# A helical minibinder against flagellar protein FlgC

Target, the bacterial flagellar biosynthesis protein FlgC: MISSMSGAVSAINGFERKMGVTSNNVANSQTDGFKKSRADLKEGETGGVEVEITQVNDPGPVVTVQENGVAVEKEMSNVDLAEEIPQTIVAETGYEANLKILKTEDEMLGTLLDIVG

Starting binder, 73 residues: ESVEERAFRNIAIRKVFISTIFELIELAKAGGDKRKIRDAAEAAEAIMRRALETGDLEGAKRSMRELIRRVKA

Predicted starting complex, target first:
């Protein structure tokens, strides 16, 4: 008696990739000129999870700052934390939940089989 | 339904399966019929696998409850 784990494993990998991308975007939210990437999770041909990563080249906000009394324009990162932080939370939550569920499932099936097997 | 939402629903389906296995463990510890419990574990896995394919969380809950009722009978 063994449950299929392939769908959950691909979901773990997908959330891990998304977590890495969103975390990198957050880390660079204050890096002038930074262009974020997006990890979009998609259903694969076998029903598992696949990841598509693209760079978003939209310009960030341009702000004026004073340097030695002179107004200077700077292009900021195009990362929007209001978008990134919820996505980071979802990716982390999905990653951790899938790992915990698979570990618990494996442990409890092993325990049952030790008793009745 | 997004891929993320499907993944979280599948987590919920696996939780129902885990809860069912927990009940079978408790029945086995209480001296329940080991062959019935082993057969029930196989049936629970099949229910989970079907629910993962169909997305029918509520159906899985119903089927797991009935399975446990039969083991206790």
């Amino acid at each position: 008696m063994i449950s299929s784990m392939s769908g959950a494993v691909s979901a773990i990998n997908g959330f891990e990739r998304k977590m890495g991308v969103t975390s990198n975007n957050v880390a660079n939210s204050q890096t002038d000129g930074f262009k974020k990437s997006r990890a979009d999770l998609k259903e694969g041909e076998t029903g598992g999870v696949e990841v598509e990563i693209t760079q978003v080249n939209d310009p960030g906000p341009v702000v004026t700052v004073q340097e030695n009394g002179v107004a200077v324009e700077k292009e900021m990162s195009n990362v929007d934390l209001a978008e990134e932080i919820p996505q980071t939370i979802v990716a982390e939550t999905g990653y951790e939940a899938n790992l915990k569920i698979l570990k618990t499932e494996d442990e409890m099936l092993g325990t049952l089989l030790d008793i009745v097997g | 339904e997004s891929v993320e939402e499907r993944a979280f629903r599948n987590i919920a389906i696996r939780k129902v399966f885990i809860s069912t296995i927990f009940e079978l463990i408790e029945l086995a510890k209480a001296g329940g019929d080991k062959r019935k419990i082993r057969d029930a574990a196989e049936a629970a896995e099949a229910i989970m696998r079907r629910a993962l394919e169909t997305g029918d969380l509520e159906g899985a809950k119903r089927s797991m409850r009935e399975l446990i009722r039969r083991v206790k009978a």

The binder's first helix lies along a mostly helical face of FlgC. Its N-terminal end meets target Phe15, Lys18 and strand residues including Leu41, Glu43 and Val49. Its middle crosses target Ile101 and Glu105, and its far end covers a hydrophobic stretch from Met108 to Ile115. The second helix reaches target Val116 and the target's N-terminus.

All structures and binding outcomes here are computer predictions, not measurements. Each variant is built on the running best, initially the starting binder, and compared with it.

## Glu4 to Arg

Mutating Glu4 to Arg scores far below the running best. Binder Glu4 lies against target Phe15 and Leu41 and forms a salt bridge with Lys18. With Arg, the model cannot place the binder reliably, plausibly because a positive charge now faces that lysine.

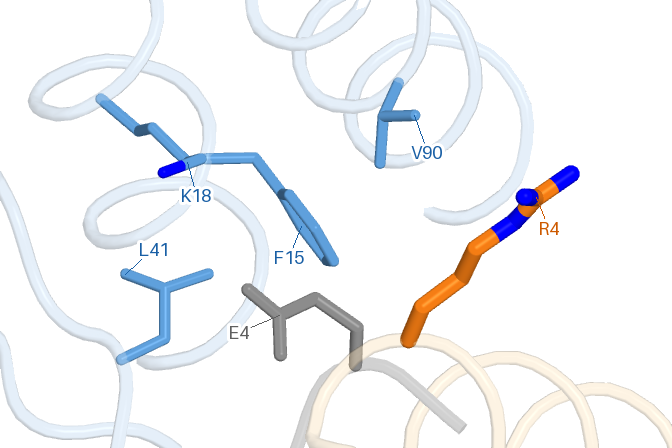
Glu4 to Arg near target Phe15, Lys18 and Leu41, with the old side chain gray, the new one orange and target residues blue. Each close-up shows one of several predicted models, with close polar atoms joined by dashes; the text counts only contacts that most of the models share.

## Val3 to Ile and Ile21 to Leu

Changing Val3 to Ile and Ile21 to Leu leaves predicted binding essentially unchanged. Binder Ile3 keeps the valine's contacts with target Leu41, Lys42 and Val49. Leu21 holds target Met108 and Leu109 but loses Leu112, and binder Phe17 loses target Leu109. These conservative swaps are tolerated together but not kept.

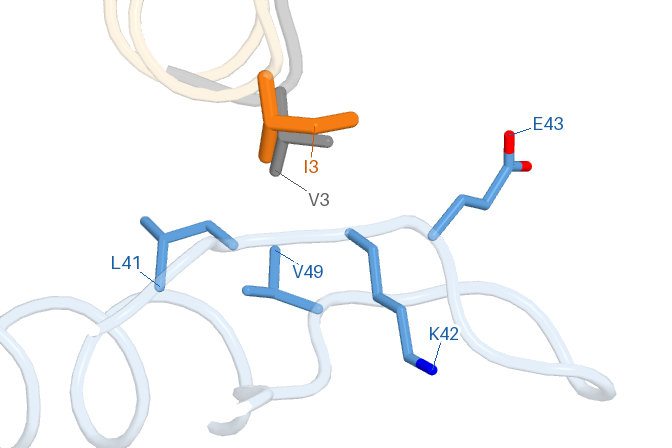
Val3 to Ile beside target Leu41, Lys42, Glu43 and Val49.

## Glu4 to Trp

With Glu4 mutated to Trp, predicted affinity is lower. The ring keeps target Phe15 and Leu41 and adds Val90 and Ala91, but the Lys18 salt bridge is gone and binder Val3 loses target Val49. As with Arg, the result suggests that the negative charge matters, and extra packing does not replace it.

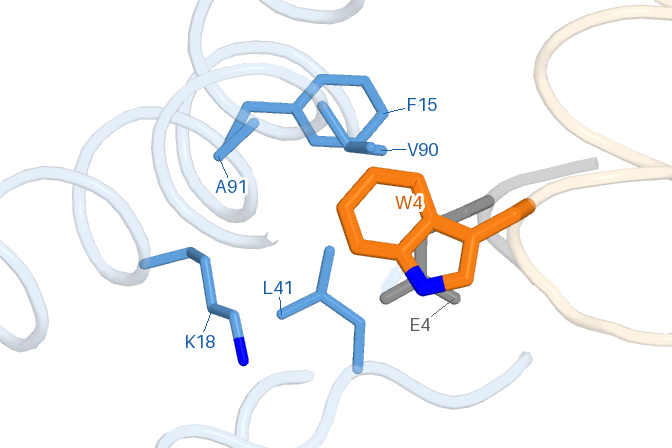
Glu4 to Trp among target Phe15, Lys18, Leu41, Val90 and Ala91.

## Arg14 to Ile

Arg14 to Ile makes the design much less likely to bind, by the model. Binder Arg14 hydrogen-bonds to the backbone of target Ser4, rests on Ile101 and forms a salt bridge with Glu105. Ile can make neither polar interaction, which may be why no dependable complex emerges.

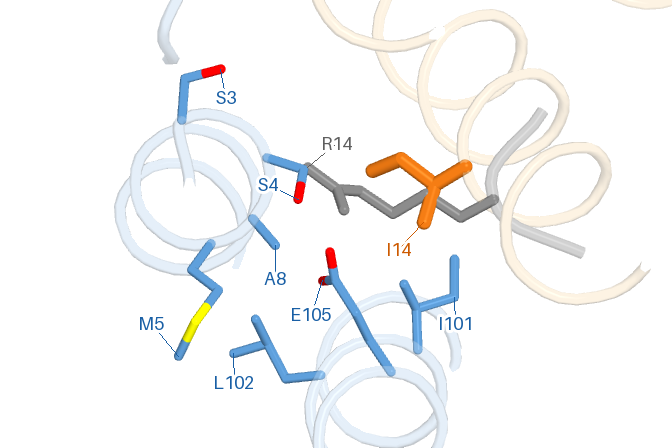
Arg14 to Ile near target Ser4, Ile101 and Glu105.

## Glu45 to Gln

The Glu45 to Gln variant scores level with the running best and is set aside. Binder Glu45 touches target Met1 and Ile2 and hydrogen-bonds to the Ile2 backbone. Gln only grazes target Leu109, while binder Met48 gains a contact with target Glu105. The hold on the target's N-terminus appears dispensable.

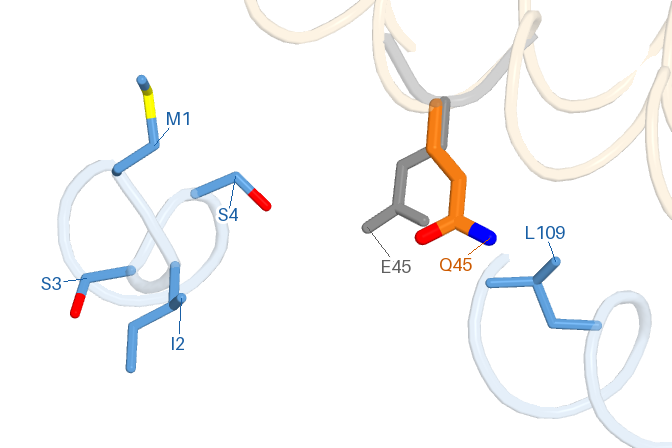
Glu45 to Gln with target Met1, Ile2 and Leu109.

## Arg38 to Leu

Replacing Arg38 with Leu makes no real difference to predicted affinity. Leu still sits against target Val116 but cannot make the arginine's hydrogen bond to that residue's backbone. The bond seems to contribute little, and Arg38 stays.

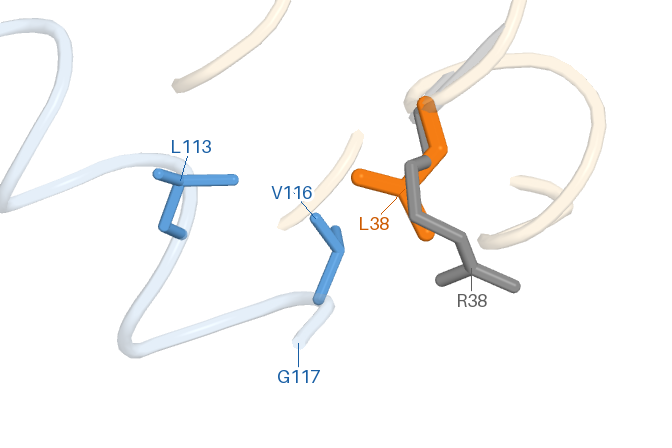
Arg38 to Leu beside target Leu113, Val116 and Gly117.

## Arg14 to Phe

Predicted binding is sharply reduced when Arg14 becomes Phe, and the model finds no trustworthy placement. An aromatic ring offers bulk but no charge for target Glu105 and no hydrogen-bond donor for Ser4, the same likely shortcoming as Ile.

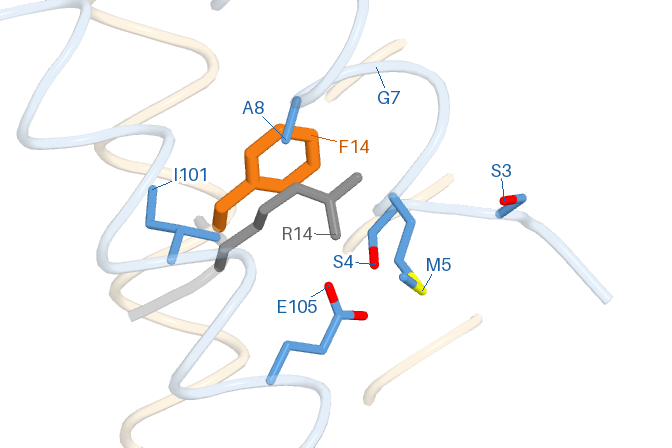
Arg14 to Phe near target Ser4, Ala8, Ile101 and Glu105.

## Arg6 to Asp and Arg38 to Tyr

Together, Arg6 to Asp and Arg38 to Tyr score far below the running best, leaving the binding arrangement uncertain. Binder Arg6 forms a salt bridge with target Glu43, which Asp would be expected to repel. That is a likely cause, since position 38 tolerates Leu, but the larger Tyr could also fit poorly by target Val116. Neither mutation is tested alone.

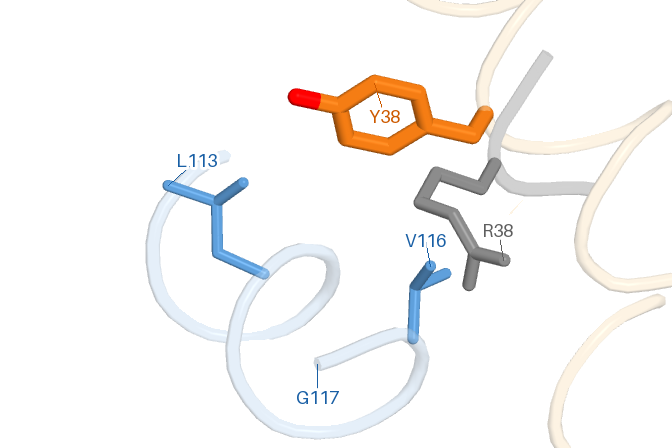
Arg38 to Tyr beside target Leu113, Val116 and Gly117.

## Phe22 to Ala

Mutating Phe22 to Ala improves predicted binding, and this variant becomes the running best. The binder's Phe ring leans on target Met108, which Ala hardly reaches. Elsewhere, binder Met48 gains target Glu105 and binder Glu45 loses target Met1. The contacts do not explain the gain, though removing the ring may let the helix settle better.

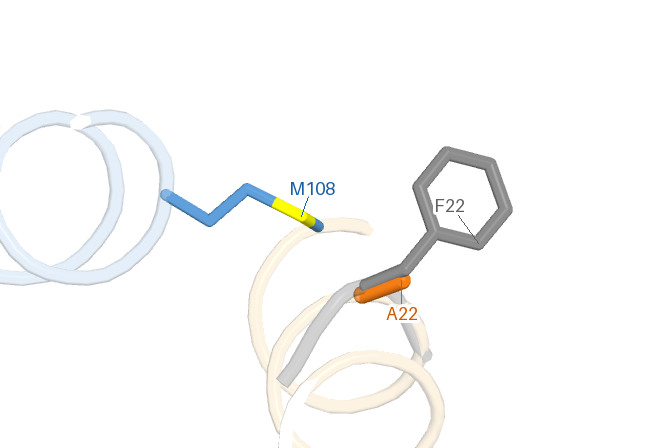
Phe22 to Ala next to target Met108.

## Phe8 to His

Phe8 to His lowers predicted affinity. In the running best, binder Phe8 covers target Thr93 and Gly94, whereas His makes no consistent contact. Binder Lys34 also loses its hydrogen bond to the backbone of target Ile115. Glycine leaves room on a helix surface, which a large nonpolar ring probably fills better than the smaller, polar His.

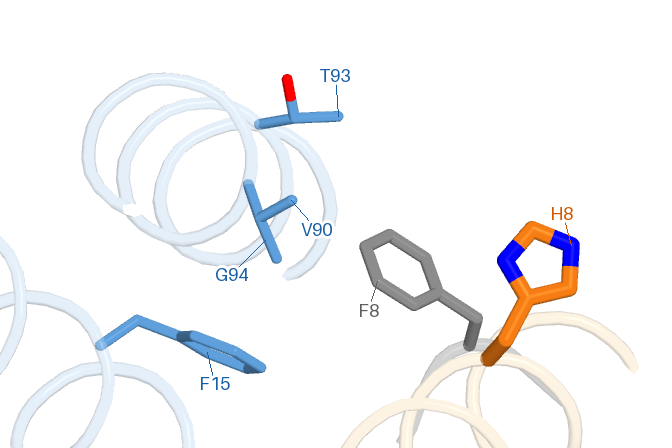
Phe8 to His with target Phe15, Val90, Thr93 and Gly94.

## Arg14 to Ala

With Arg14 cut back to Ala, the design is far less likely to bind, by the model. Ala still touches target Ile101 but loses Leu102 and the Glu105 salt bridge, and binder Val3 loses target Glu43. Small and large nonpolar replacements both fare badly, which points to the arginine's charged tip as the important feature.

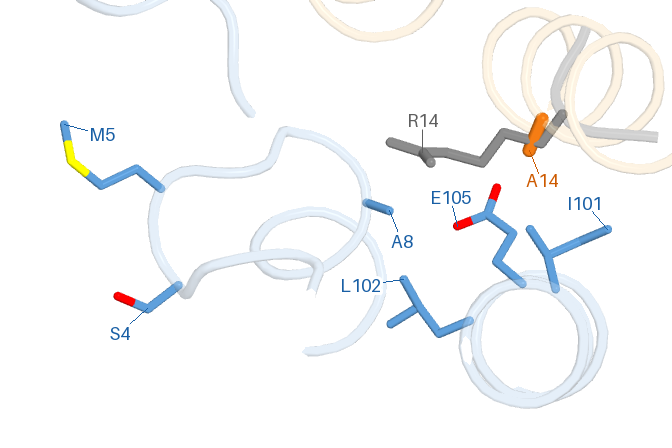
Arg14 to Ala near target Ile101, Leu102 and Glu105.

## Lys15 to Glu and Ile18 to Val

The variant combining Lys15 to Glu with Ile18 to Val scores above the running best and takes its place. Binder Glu15 touches target Ile101, as Lys did. Val18 keeps target Ile101, Glu105 and Met108 but not Thr104. The contacts offer no clear reason for the gain, and neither mutation can be credited separately.

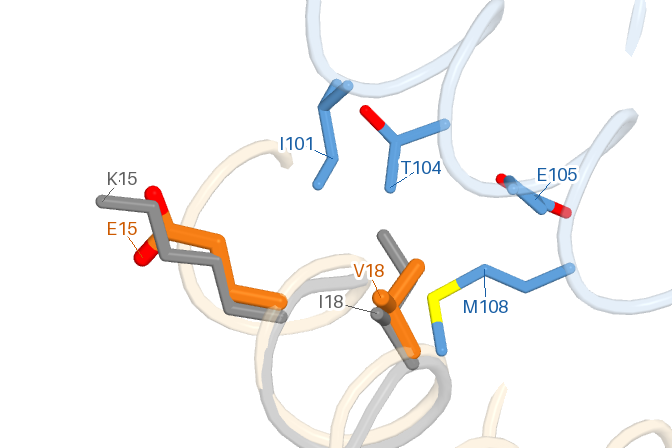
Lys15 to Glu and Ile18 to Val against target Ile101, Thr104, Glu105 and Met108.

## Glu15 to Ile

Predicted binding is reduced by mutating Glu15 to Ile. Both side chains touch target Ile101, so the contacts do not account for the drop. Glu is carried forward: a hydrophobic neighbor on the target does not necessarily call for a more hydrophobic binder residue.

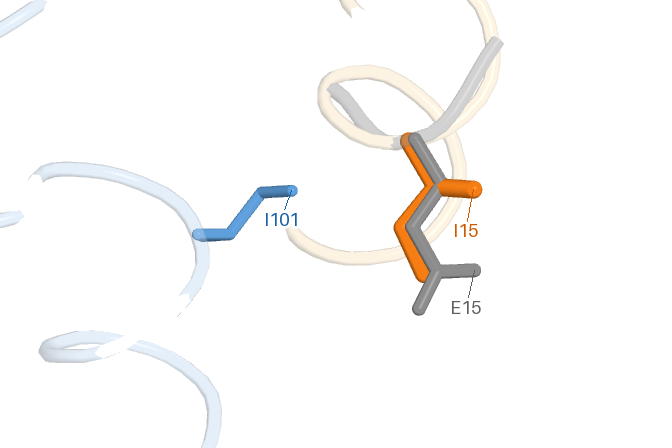
Glu15 to Ile beside target Ile101.

## Arg14 to Tyr and Lys34 to Ile

Pairing Arg14 to Tyr with Lys34 to Ile gives a much lower predicted affinity, with no reliably modelled complex. Tyr cannot form the salt bridge with target Glu105, and Ile lacks the amine that lets binder Lys34, beside target Val116, bond to the Ile115 backbone. The other mutations at position 14 suggest that losing Arg is enough, so the effect of Ile34 is unknown.

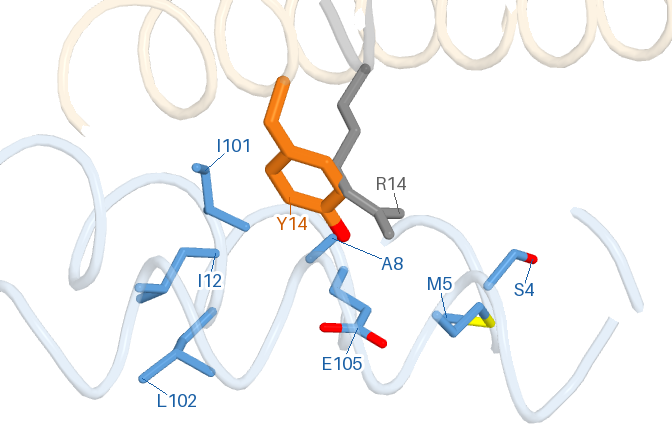
Arg14 to Tyr near target Ser4, Ile101, Leu102 and Glu105.

## Ala7 to Glu

Ala7 to Glu raises predicted affinity, giving a new running best. Binder Ala7 touches only target Phe15, while Glu also reaches Ala11 and Val49. Binder Arg6 gains a hydrogen bond to the backbone of target Gly48. Glu7 forms no salt bridge with the target, so the benefit may come from its length, bridging the target's helix and strand.

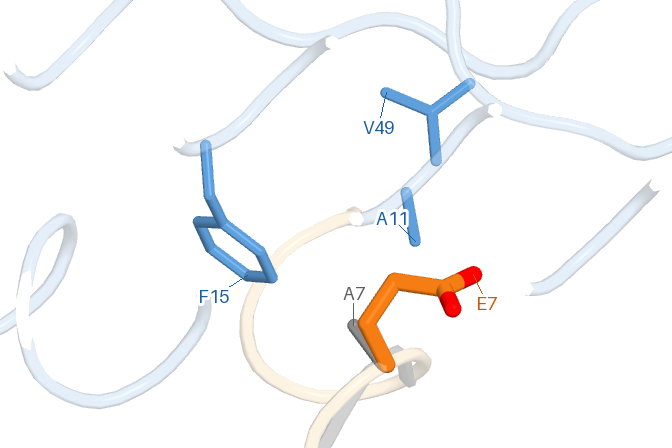
Ala7 to Glu among target Ala11, Phe15 and Val49.

## Ile21 to Met

The Ile21 to Met variant is about as likely to bind as the running best, by the model, and is not kept. Met contacts the same target Met108, Leu109 and Leu112, and binder Ala22 now rests on Met108. This patch seems to accept several similarly sized nonpolar side chains.

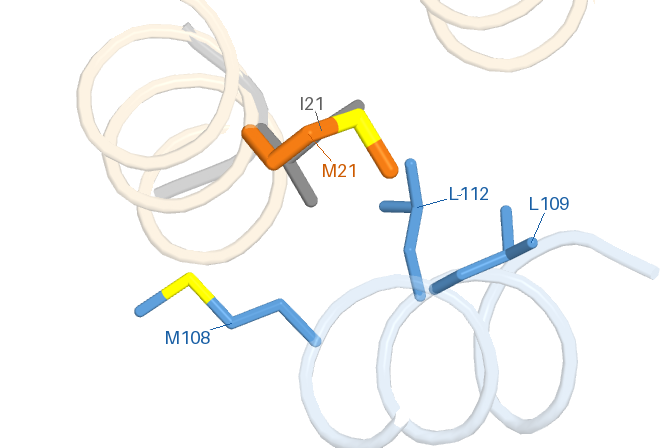
Ile21 to Met against target Met108, Leu109 and Leu112.

## The final design and what FlgC wants

The best design overall carries Ala7 to Glu, Lys15 to Glu, Ile18 to Val and Phe22 to Ala. It scores far above the starting binder, and its interface is predicted with confidence.

Final binder: ESVEEREFRNIAIREVFVSTIAELIELAKAGGDKRKIRDAAEAAEAIMRRALETGDLEGAKRSMRELIRRVKA

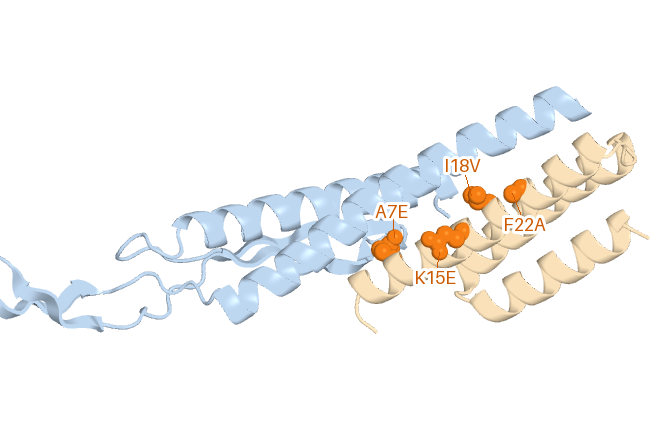
The final complex, with the target pale blue, the binder pale orange and side chains that differ from the start as orange spheres.

The predictions favor an interface carried by the first helix, with charges matched to the target. Binder Arg14 pairs with target Glu105, and binder Glu4 with target Lys18. Binder Arg6 against target Glu43 probably belongs with them, though the evidence comes from a double mutation.

Around these anchors, the model prefers Phe at binder position 8 over target Thr93 and Gly94, Glu at 7 reaching target Ala11, Phe15 and Val49, and a small residue at 22. Glu15 and Val18 are favored as a pair. Positions 3 and 21 accept the similar nonpolar residues tried, and the second helix's hydrogen bonds from positions 38 and 45 appear optional.

The predictions argue against reversing the anchor charges, trading them for hydrophobic side chains, or placing His at 8 or Ile at 15.